# Mutational analysis of a minibinder against the ribonuclease P protein

The target was the protein component of ribonuclease P from Bacillota.

Target sequence: MKRSFRLRKNDEFQRVYRRGIPAYDRDFKIIGFRNHLGHNRYGFSLSKKFGKAHERNRTKRRLREIVRAHEQTFPQSFDYVILPKPSAKTCTFQQLEQSLLHCLAQWKKRMETKTKRSETPTQRNMPSSQTKAENNTTESTANAAFHAVADSVVKESHLL

Starting minibinder: HLTPDERFERRMRRAIRAFQRFLRRNGARASGEEIREQLQYLIYQLPWILWDYENEDDEADID

This is the structural model for those sequences.
């Protein structure tokens, strides 16, 4: 994948981070932001904590191959940033491919849901509280929040 | 301009609220499979929010 289909500038990455639709999976985060180019662009962002330089470079090469082979599966006219966790280093190529495609499927569902609900012309970012009804309590710490969410979900299911 | 701690709390809160909203609006009508998928998504999302918080100032190798 070697053409104008690559994100190259830091400000292009930052625009996607700030304004894009994220989707999360075990090994990947995908963020996508609509562009006006009639084609996709792809960027990869690996933390230095991901691994050594050769490990990061190897992972980027494998991800480029997967994206190229599955380009038709990606919705068109988006800038995508793909972020792997260190767990991606130990994947076989086939495992990596399946994990990325699973994350993409989650991203598609989230993009479709946002499209149905974004009839308001001024919705710049989805997390904005002023455009949606804000409700429900949340836990403040990560570990406590995780356990509280599991218990809360079970109880809330009975109330719904 | 939020501090890193404030961004972390806000993102965690929003993720949890989105799932609770799903249950309030759809849980009685949603299939068990759909509920499980939404929960699994949250279970993956929260560790990513934590990862981003712990690594917010770390340099990233971008292509």
């Amino acid at each position: 994948m070697k053409r104008s289909f690559r994100l190259r500038k830091n400000d292009e990455f930052q625009r996607v981070y700030r304004r894009g639709i994220p989707a999360y999976d075990r090994d990947f985060k995908i963020i996508g932001f609509r562009n006006h180019l009639g084609h996709n662009r792809y960027g990869f962002s690996l933390s230095k904590k991901f691994g050594k330089a050769h490990e990061r470079n190897r992972t980027k090469r494998r991800l480029r191959e997967i994206v190229r082979a599955h380009e038709q599966t990606f919705p068109q006219s988006f800038d995508y940033v793909i972020l792997p966790k260190p767990s991606a280093k130990t994947c076989t190529f086939q495992q990596l491919e399946q994990s990325l495609l699973h994350c993409l499927a989650q991203w598609k569902k989230r993009m479709e849901t946002k499209t149905k609900r974004s009839e308001t012309p001024t919705q710049r970012n989805m997390p904005s509280s002023q455009t949606k009804a804000e409700n429900n309590t949340t836990e403040s710490t990560a570990n406590a929040a995780f356990h509280a969410v599991a218990d809360s979900v079970v109880k809330e299911s009975h109330l719904l | 301009h939020l501090t890193p701690d404030e961004r972390f709390e806000r993102r965690m809160r929003r993720a949890i609220r989105a799932f609770q909203r799903f249950l309030r609006r759809n849980g009685a009508r949603a299939s068990g499979e759909e509920i499980r998928e939404q929960l699994q998504y949250l279970i993956y999302q929260l560790p990513w929010i934590l990862w981003d918080y712990e690594n917010e100032d770390d340099e990233a190798d971008i292509d």

All structures and binding outcomes described here came from computational prediction, and none was measured.

## Round 1

D52E, N55D and D61E on the binder sent predicted binding sharply down relative to the parent sequence, the best design so far. In the parent, Asp52 formed a salt bridge with target Lys29 and Asn55 hydrogen-bonded to target Lys49, while Asp61 paired its backbone with target Leu46 and its charge with Arg56 and Lys60. The variant could not be placed reliably, so no single mutation could be blamed.

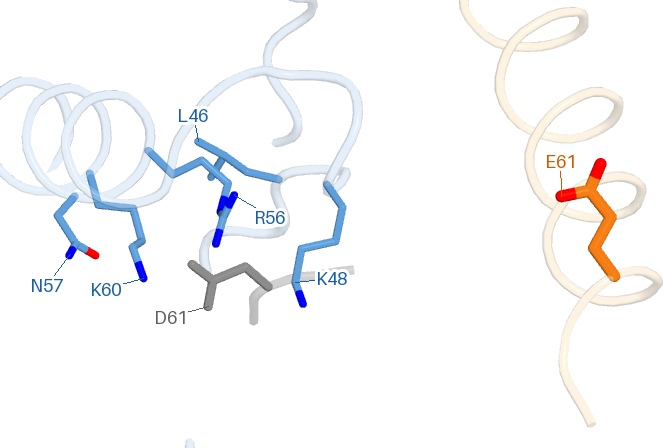
D61E overlaid on the parent pose near target Leu46, Arg56 and Lys60, with the old side chain gray, the new one orange and target residues blue. Throughout, dashed lines are the polar contacts of just the one model drawn; the text follows the consensus of the predictions, so the two can differ.

## Round 2

In the A28F variant, predicted recognition of the target was far poorer. Ala28, in the binder's first helix, had made no persistent target contact, yet the variant lacked a dependable pose. The much larger ring may have crowded its surroundings, although the contacts gave no explanation.

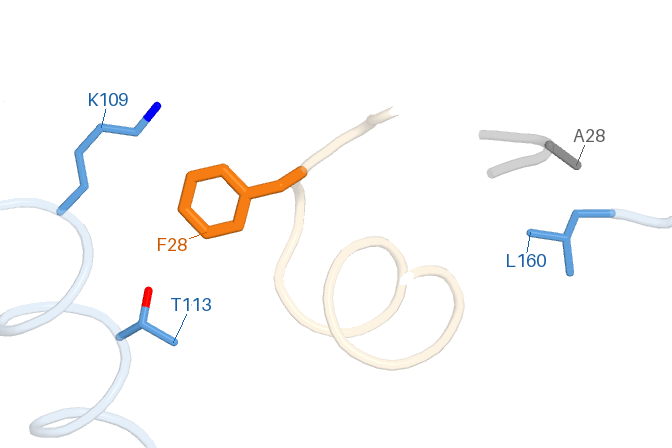
A28F overlaid on the parent pose near target Lys109, Thr113 and Leu160.

## Round 3

Following R11I, R24Y and N55S, the modelled complex showed severely impaired binding. Binder Arg11 had hydrogen-bonded to target Tyr24 and Asn55 to target Lys49, whereas binder Arg24 had no lasting partner. No credible pose emerged to show which mutation mattered.

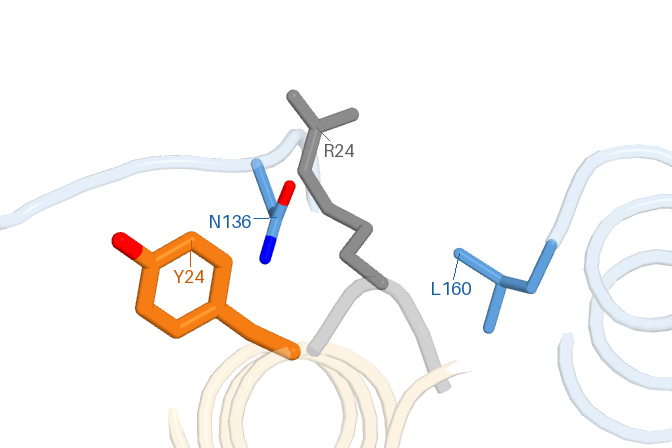
R24Y overlaid on the parent pose near target Asn136 and Leu160.

## Round 4

R25E on the binder left predicted binding flat. Arg25, in the first helix, had lain near the similarly charged target Arg117, while glutamate found no regular partner in a shifted pose. Removing this apparent repulsion brought no evident benefit, and the parent was kept.

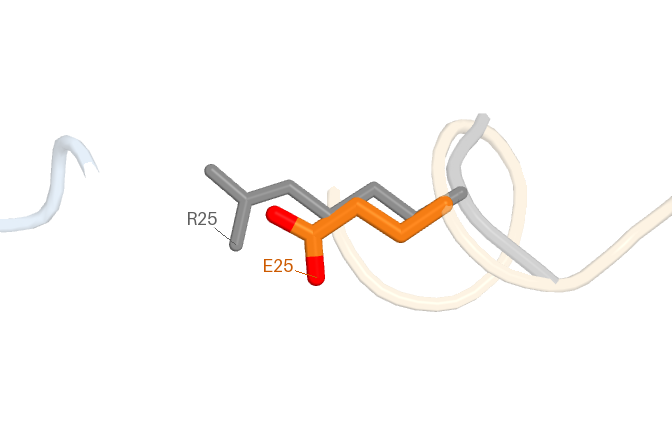
R25E with the parent binder overlaid on the new pose and no target residue near enough to draw.

## Round 5

In the R10S, G27M and I43L variant, computed recognition was much poorer. None of these helical positions engaged the target steadily before or after. The pose moved and binder Asn55 lost its hydrogen bond to target Lys49, suggesting an indirect effect, perhaps through the binder's own fold.

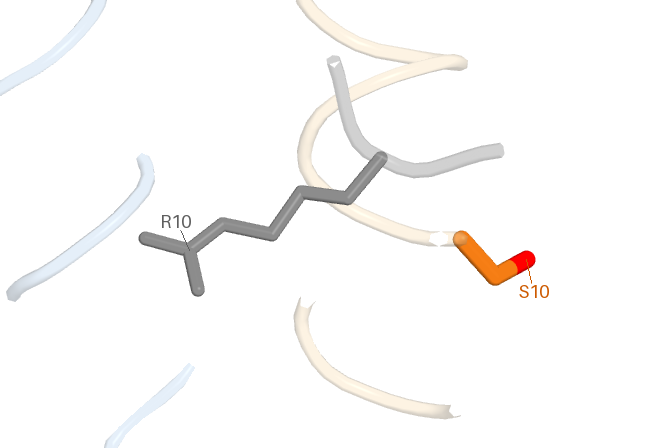
R10S with the parent binder overlaid on the new pose and no target residue within drawing range.

## Round 6

Following R14W, E59A and D61F, the complex showed impaired predicted binding. Binder Trp14 rested on target Met126, where arginine had contacted Pro127. Ala59 gave up the backbone hydrogen bond and salt bridge to target Lys48. Phe61 lay against target Phe13, abandoning the pairing with Leu46 and the salt bridges to Arg56 and Lys60. Stripping acids from a tail that faced basic residues was a plausible cause.

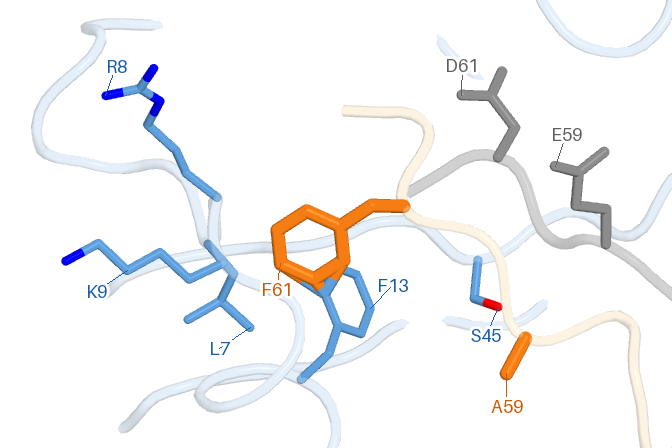
D61F and E59A near target Lys9, Phe13 and Ser45, with the parent binder overlaid on the new pose.

## Round 7

Q38E on the binder raised predicted binding. Gln38, in the second helix, had no stable partner, but glutamate formed salt bridges with target Lys109 and Arg110. The pose shifted, and binder Tyr41 lost its hydrogen bond to Arg110. Adding charge at nearly constant size apparently suited this basic helix, and the variant became the parent sequence.

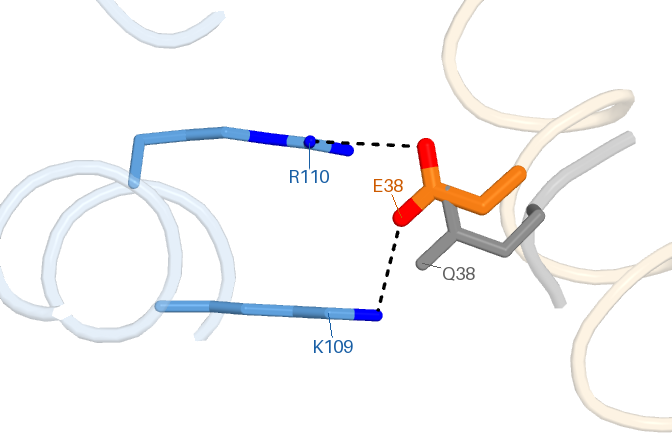
Q38E beside target Lys109 and Arg110.

## Round 8

In the L50H, N55R and A60V variant, predicted recognition was far poorer, with no trustworthy pose. Binder Leu50 had only grazed target His158, and Ala60 the target stretch from Ser45 to Ser47. Arginine in place of Asn55 might have repelled its partner, target Lys49, but that mutation was not isolated.

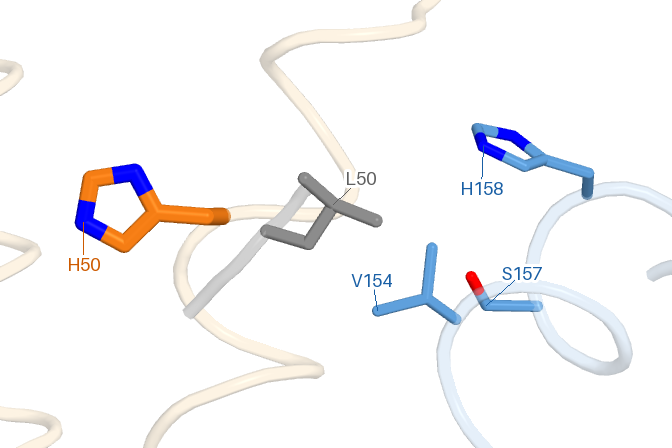
L50H overlaid on the parent pose near target Val154, Ser157 and His158.

## Round 9

Following Y44D, the modelled complex showed impaired binding. Tyr44, in the binder's second helix, had lain against target Asp25 and Arg26, whereas aspartate merely brushed target Tyr24. Salt bridges from binder Glu38 to target Lys109 and from binder Asp58 to target Lys49 also disappeared. A small acid probably could not replace the ring's broad surface.

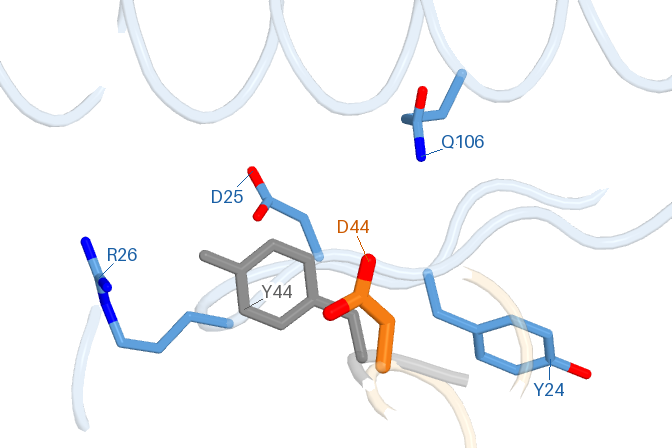
Y44D near target Tyr24, Asp25 and Arg26.

## Round 10

R24Q, E38D and D63N on the binder drove predicted binding steeply down. Position 24 remained unengaged. Asp38 lost the salt bridges to target Lys109 and Arg110, perhaps through shorter reach. Asn63 kept the backbone pairing with target Phe44 and added hydrogen bonds, but forfeited the salt bridge to Arg64. Either lost charge interaction could have contributed in the altered pose.

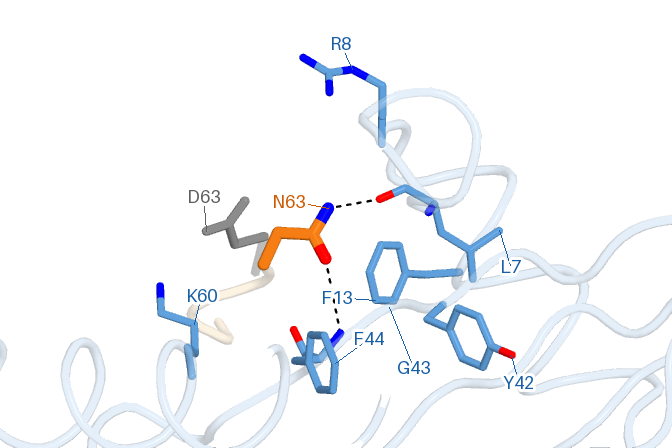
D63N near target Leu7, Phe44 and Lys60.

## Round 11

In the R25E, Q45R and A60P variant, predicted recognition was better, and all three mutations were carried forward. Binder Glu25 replaced a like charge near target Arg117 but scarcely reached it. Arg45 lay against target Tyr24 as glutamine had, and Pro60 still skimmed target Ser45 to Ser47. Binder Trp51 gained packing against target Lys85. Proline may have stiffened the loop, or arginine suited the aromatic ring; R25E alone had been neutral in an earlier parent.

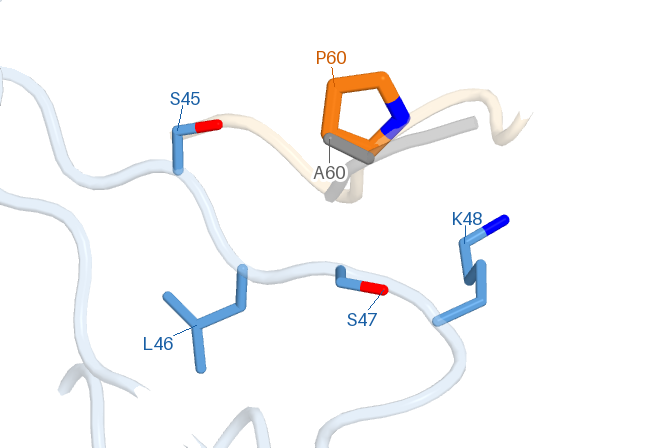
A60P beside target Ser45, Leu46, Ser47 and Lys48.

## Round 12

Following L23V, Y41I and Y44K, the complex showed greatly impaired predicted binding and no reliable pose. Binder Leu23 had lacked a steady contact. Tyr41, however, had nestled against target Ala23, Tyr24, Gln106 and Arg110 and hydrogen-bonded to the Tyr24 backbone, while Tyr44 covered target Asp25 and Arg26. Losing both rings probably removed much of the helix's grip.

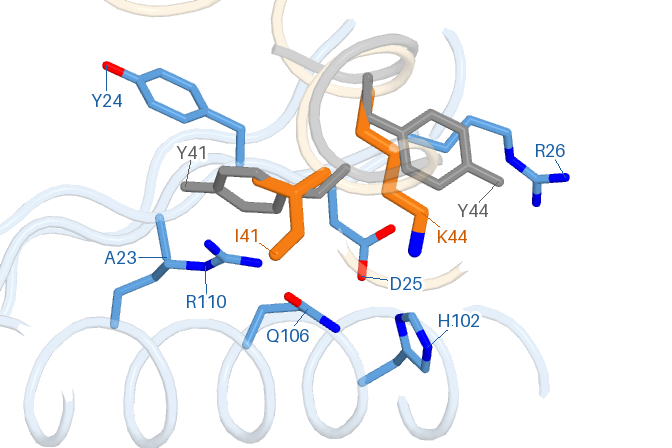
Y41I and Y44K overlaid on the parent pose near target Tyr24, Arg26, Gln106 and Arg110.

## Round 13

Y44D on the binder, now in the newer parent, again lowered predicted binding. Aspartate settled against target Tyr24 instead of Asp25 and Arg26. As the pose moved, binder Glu38 exchanged target Lys109 for Arg117, and the Tyr41 hydrogen bond slipped from the target's Tyr24 backbone to that of Pro22. This suggested that Tyr44 helped hold the helix in position.

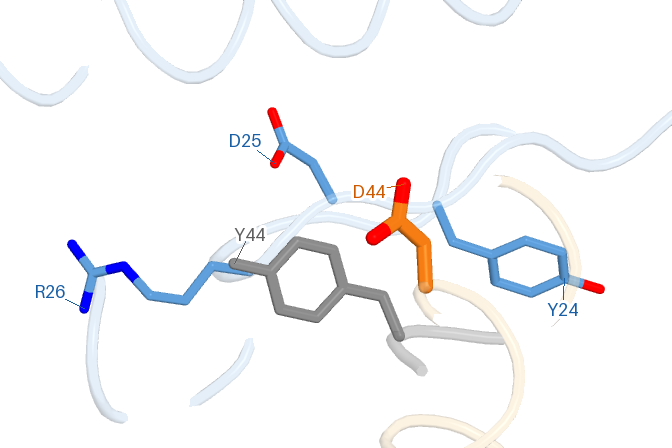
Y44D beside target Tyr24, Asp25 and Arg26.

## Round 14

In the R11D variant, predicted recognition was intact, and the parent was retained. Binder Arg11 no longer had a consistent target contact in this background, and aspartate made none, which probably explained why charge reversal mattered so little.

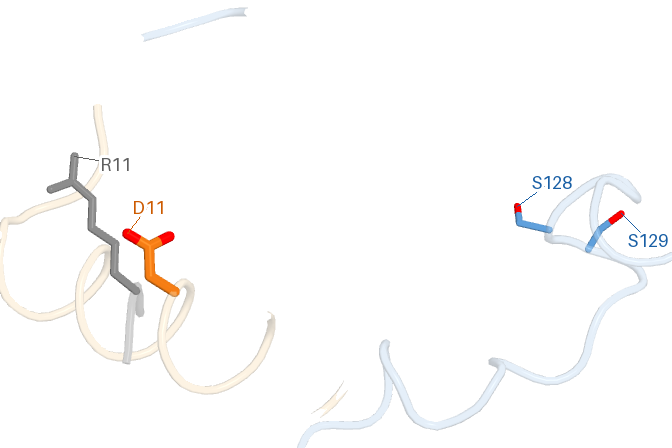
R11D near target Ser128 and Ser129.

## Round 15

Following E38Q, R45Q and P60I, the modelled complex showed heavily impaired binding. Binder Gln38 lost the salt bridges to target Lys109 and Arg110, Gln45 stayed against target Tyr24, and Ile60 pressed on target Ser47. The pose changed, separating binder Tyr41 from target Gln106 and binder Trp51 from target Lys85. The decline agreed with round 7, although position 38 need not have accounted for all of it.

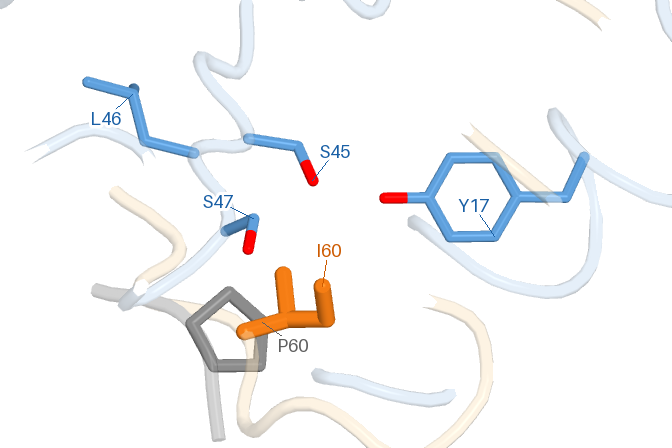
P60I near target Tyr17, Ser45, Leu46 and Ser47.

## Round 16

R11A on the binder left computed binding essentially level, so the parent stood. Neither side chain held a target contact. Elsewhere, the hydrogen bond to target Lys49 passed from binder Asn55 to the Glu54 backbone. As in round 14, the arginine appeared dispensable.

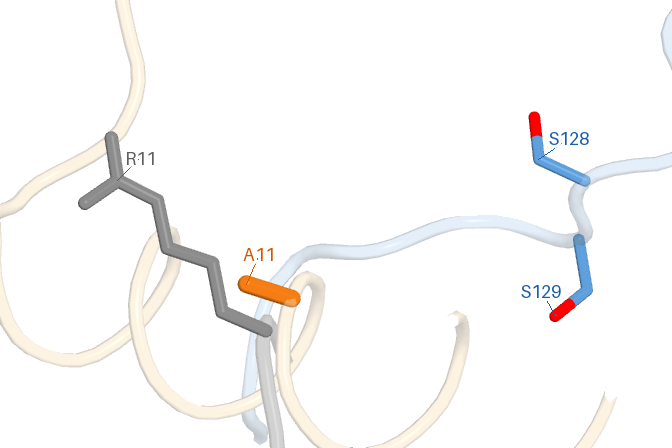
R11A near target Ser128 and Ser129.

## Round 17

In the W51Y, D52E and I62E variant, predicted recognition was better, and it became the parent sequence. In a shifted pose, binder Tyr51 kept tryptophan's packing on target Lys85 and Pro86 and added Ser47. Glu52 preserved the salt bridge to target Lys29, so D52E, part of the round 1 loss, was acceptable here. Ile62 had contacted target Asn10, Phe13 and Ser45; glutamate lay against Phe13 and Tyr17 and hydrogen-bonded to the latter. That bond may have helped, but the contributions were not separated.

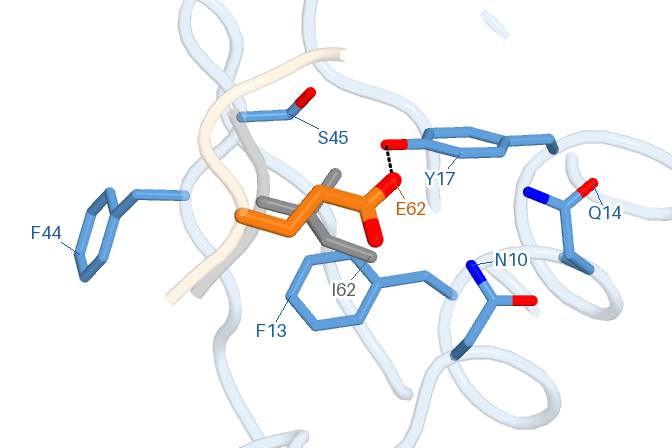
I62E near target Asn10, Phe13, Tyr17 and Ser45.

## Round 18

Following R13A, E52D and N55T, the complex showed little change in predicted binding, and the parent was kept. Binder Ala13 lightly touched target Ala142, where arginine had no steady partner, and Asp52 maintained the Lys29 salt bridge. Thr55 lost asparagine's hydrogen bond to target Ser47 but packed against Ser47 and Lys49. With the pose adjusted, binder Asp58 bonded to Ser47, possibly compensating.

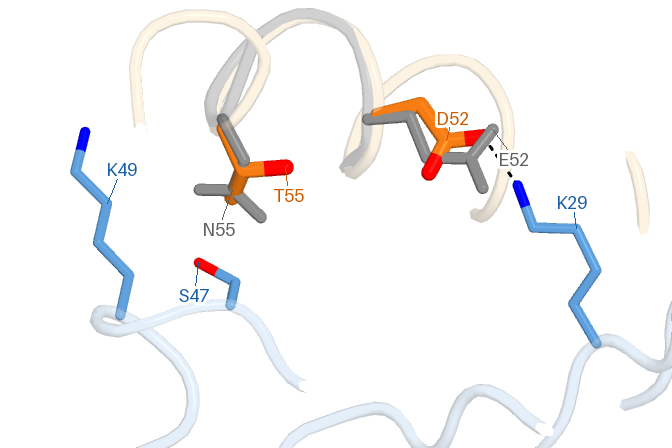
N55T and E52D near target Lys29, Ser47 and Lys49, with the parent binder overlaid on the new pose.

## The resulting design and the target's preferences

The best design was that of round 17, carrying R25E, Q38E, Q45R, W51Y, D52E, A60P and I62E. Its modelled interface was confident, and its predicted binding far exceeded that of the start.

Final minibinder: HLTPDERFERRMRRAIRAFQRFLRENGARASGEEIREELQYLIYRLPWILYEYENEDDEPDED

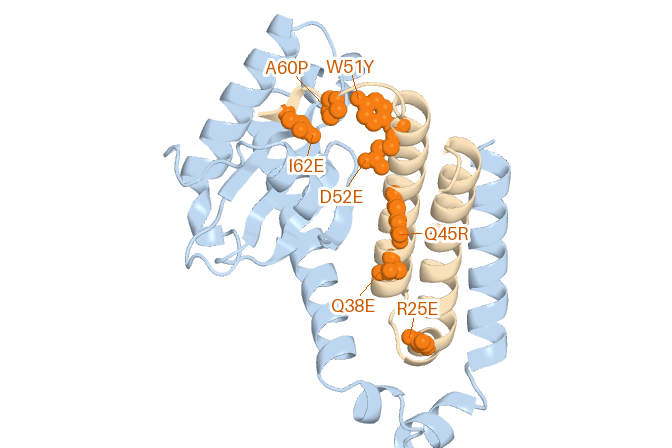
The final complex, with the target pale blue, the binder pale orange and side chains differing from the start as orange spheres.

The predictions favored an aromatic face on the binder's second helix. Tyr41 and Tyr44 covered the target from Ala23 to Arg26, with Arg45 against Tyr24, and Tyr51 met target Lys85 and Pro86. Trp48, never mutated, sat among target Tyr24, Phe28, Lys29 and Leu83 to Lys85.

They also favored acids facing the target's basic residues: glutamate at binder position 38 for Arg110, and either acid at 52 for Lys29. In the tail, binder Asp61 and Asp63 paired by backbone with target Leu46 and Phe44 and by charge with Arg56, Lys60 and Arg64, while Glu62 reached Tyr17. Binder position 11 tolerated alanine or aspartate.

The clearest changes to avoid were aspartate at binder position 44 and phenylalanine at 28, each predicted to be harmful alone. Shortening or neutralizing Glu38, replacing Tyr41 and removing the acids at 59, 61 or 63 were also disfavored, though only in combination with other mutations.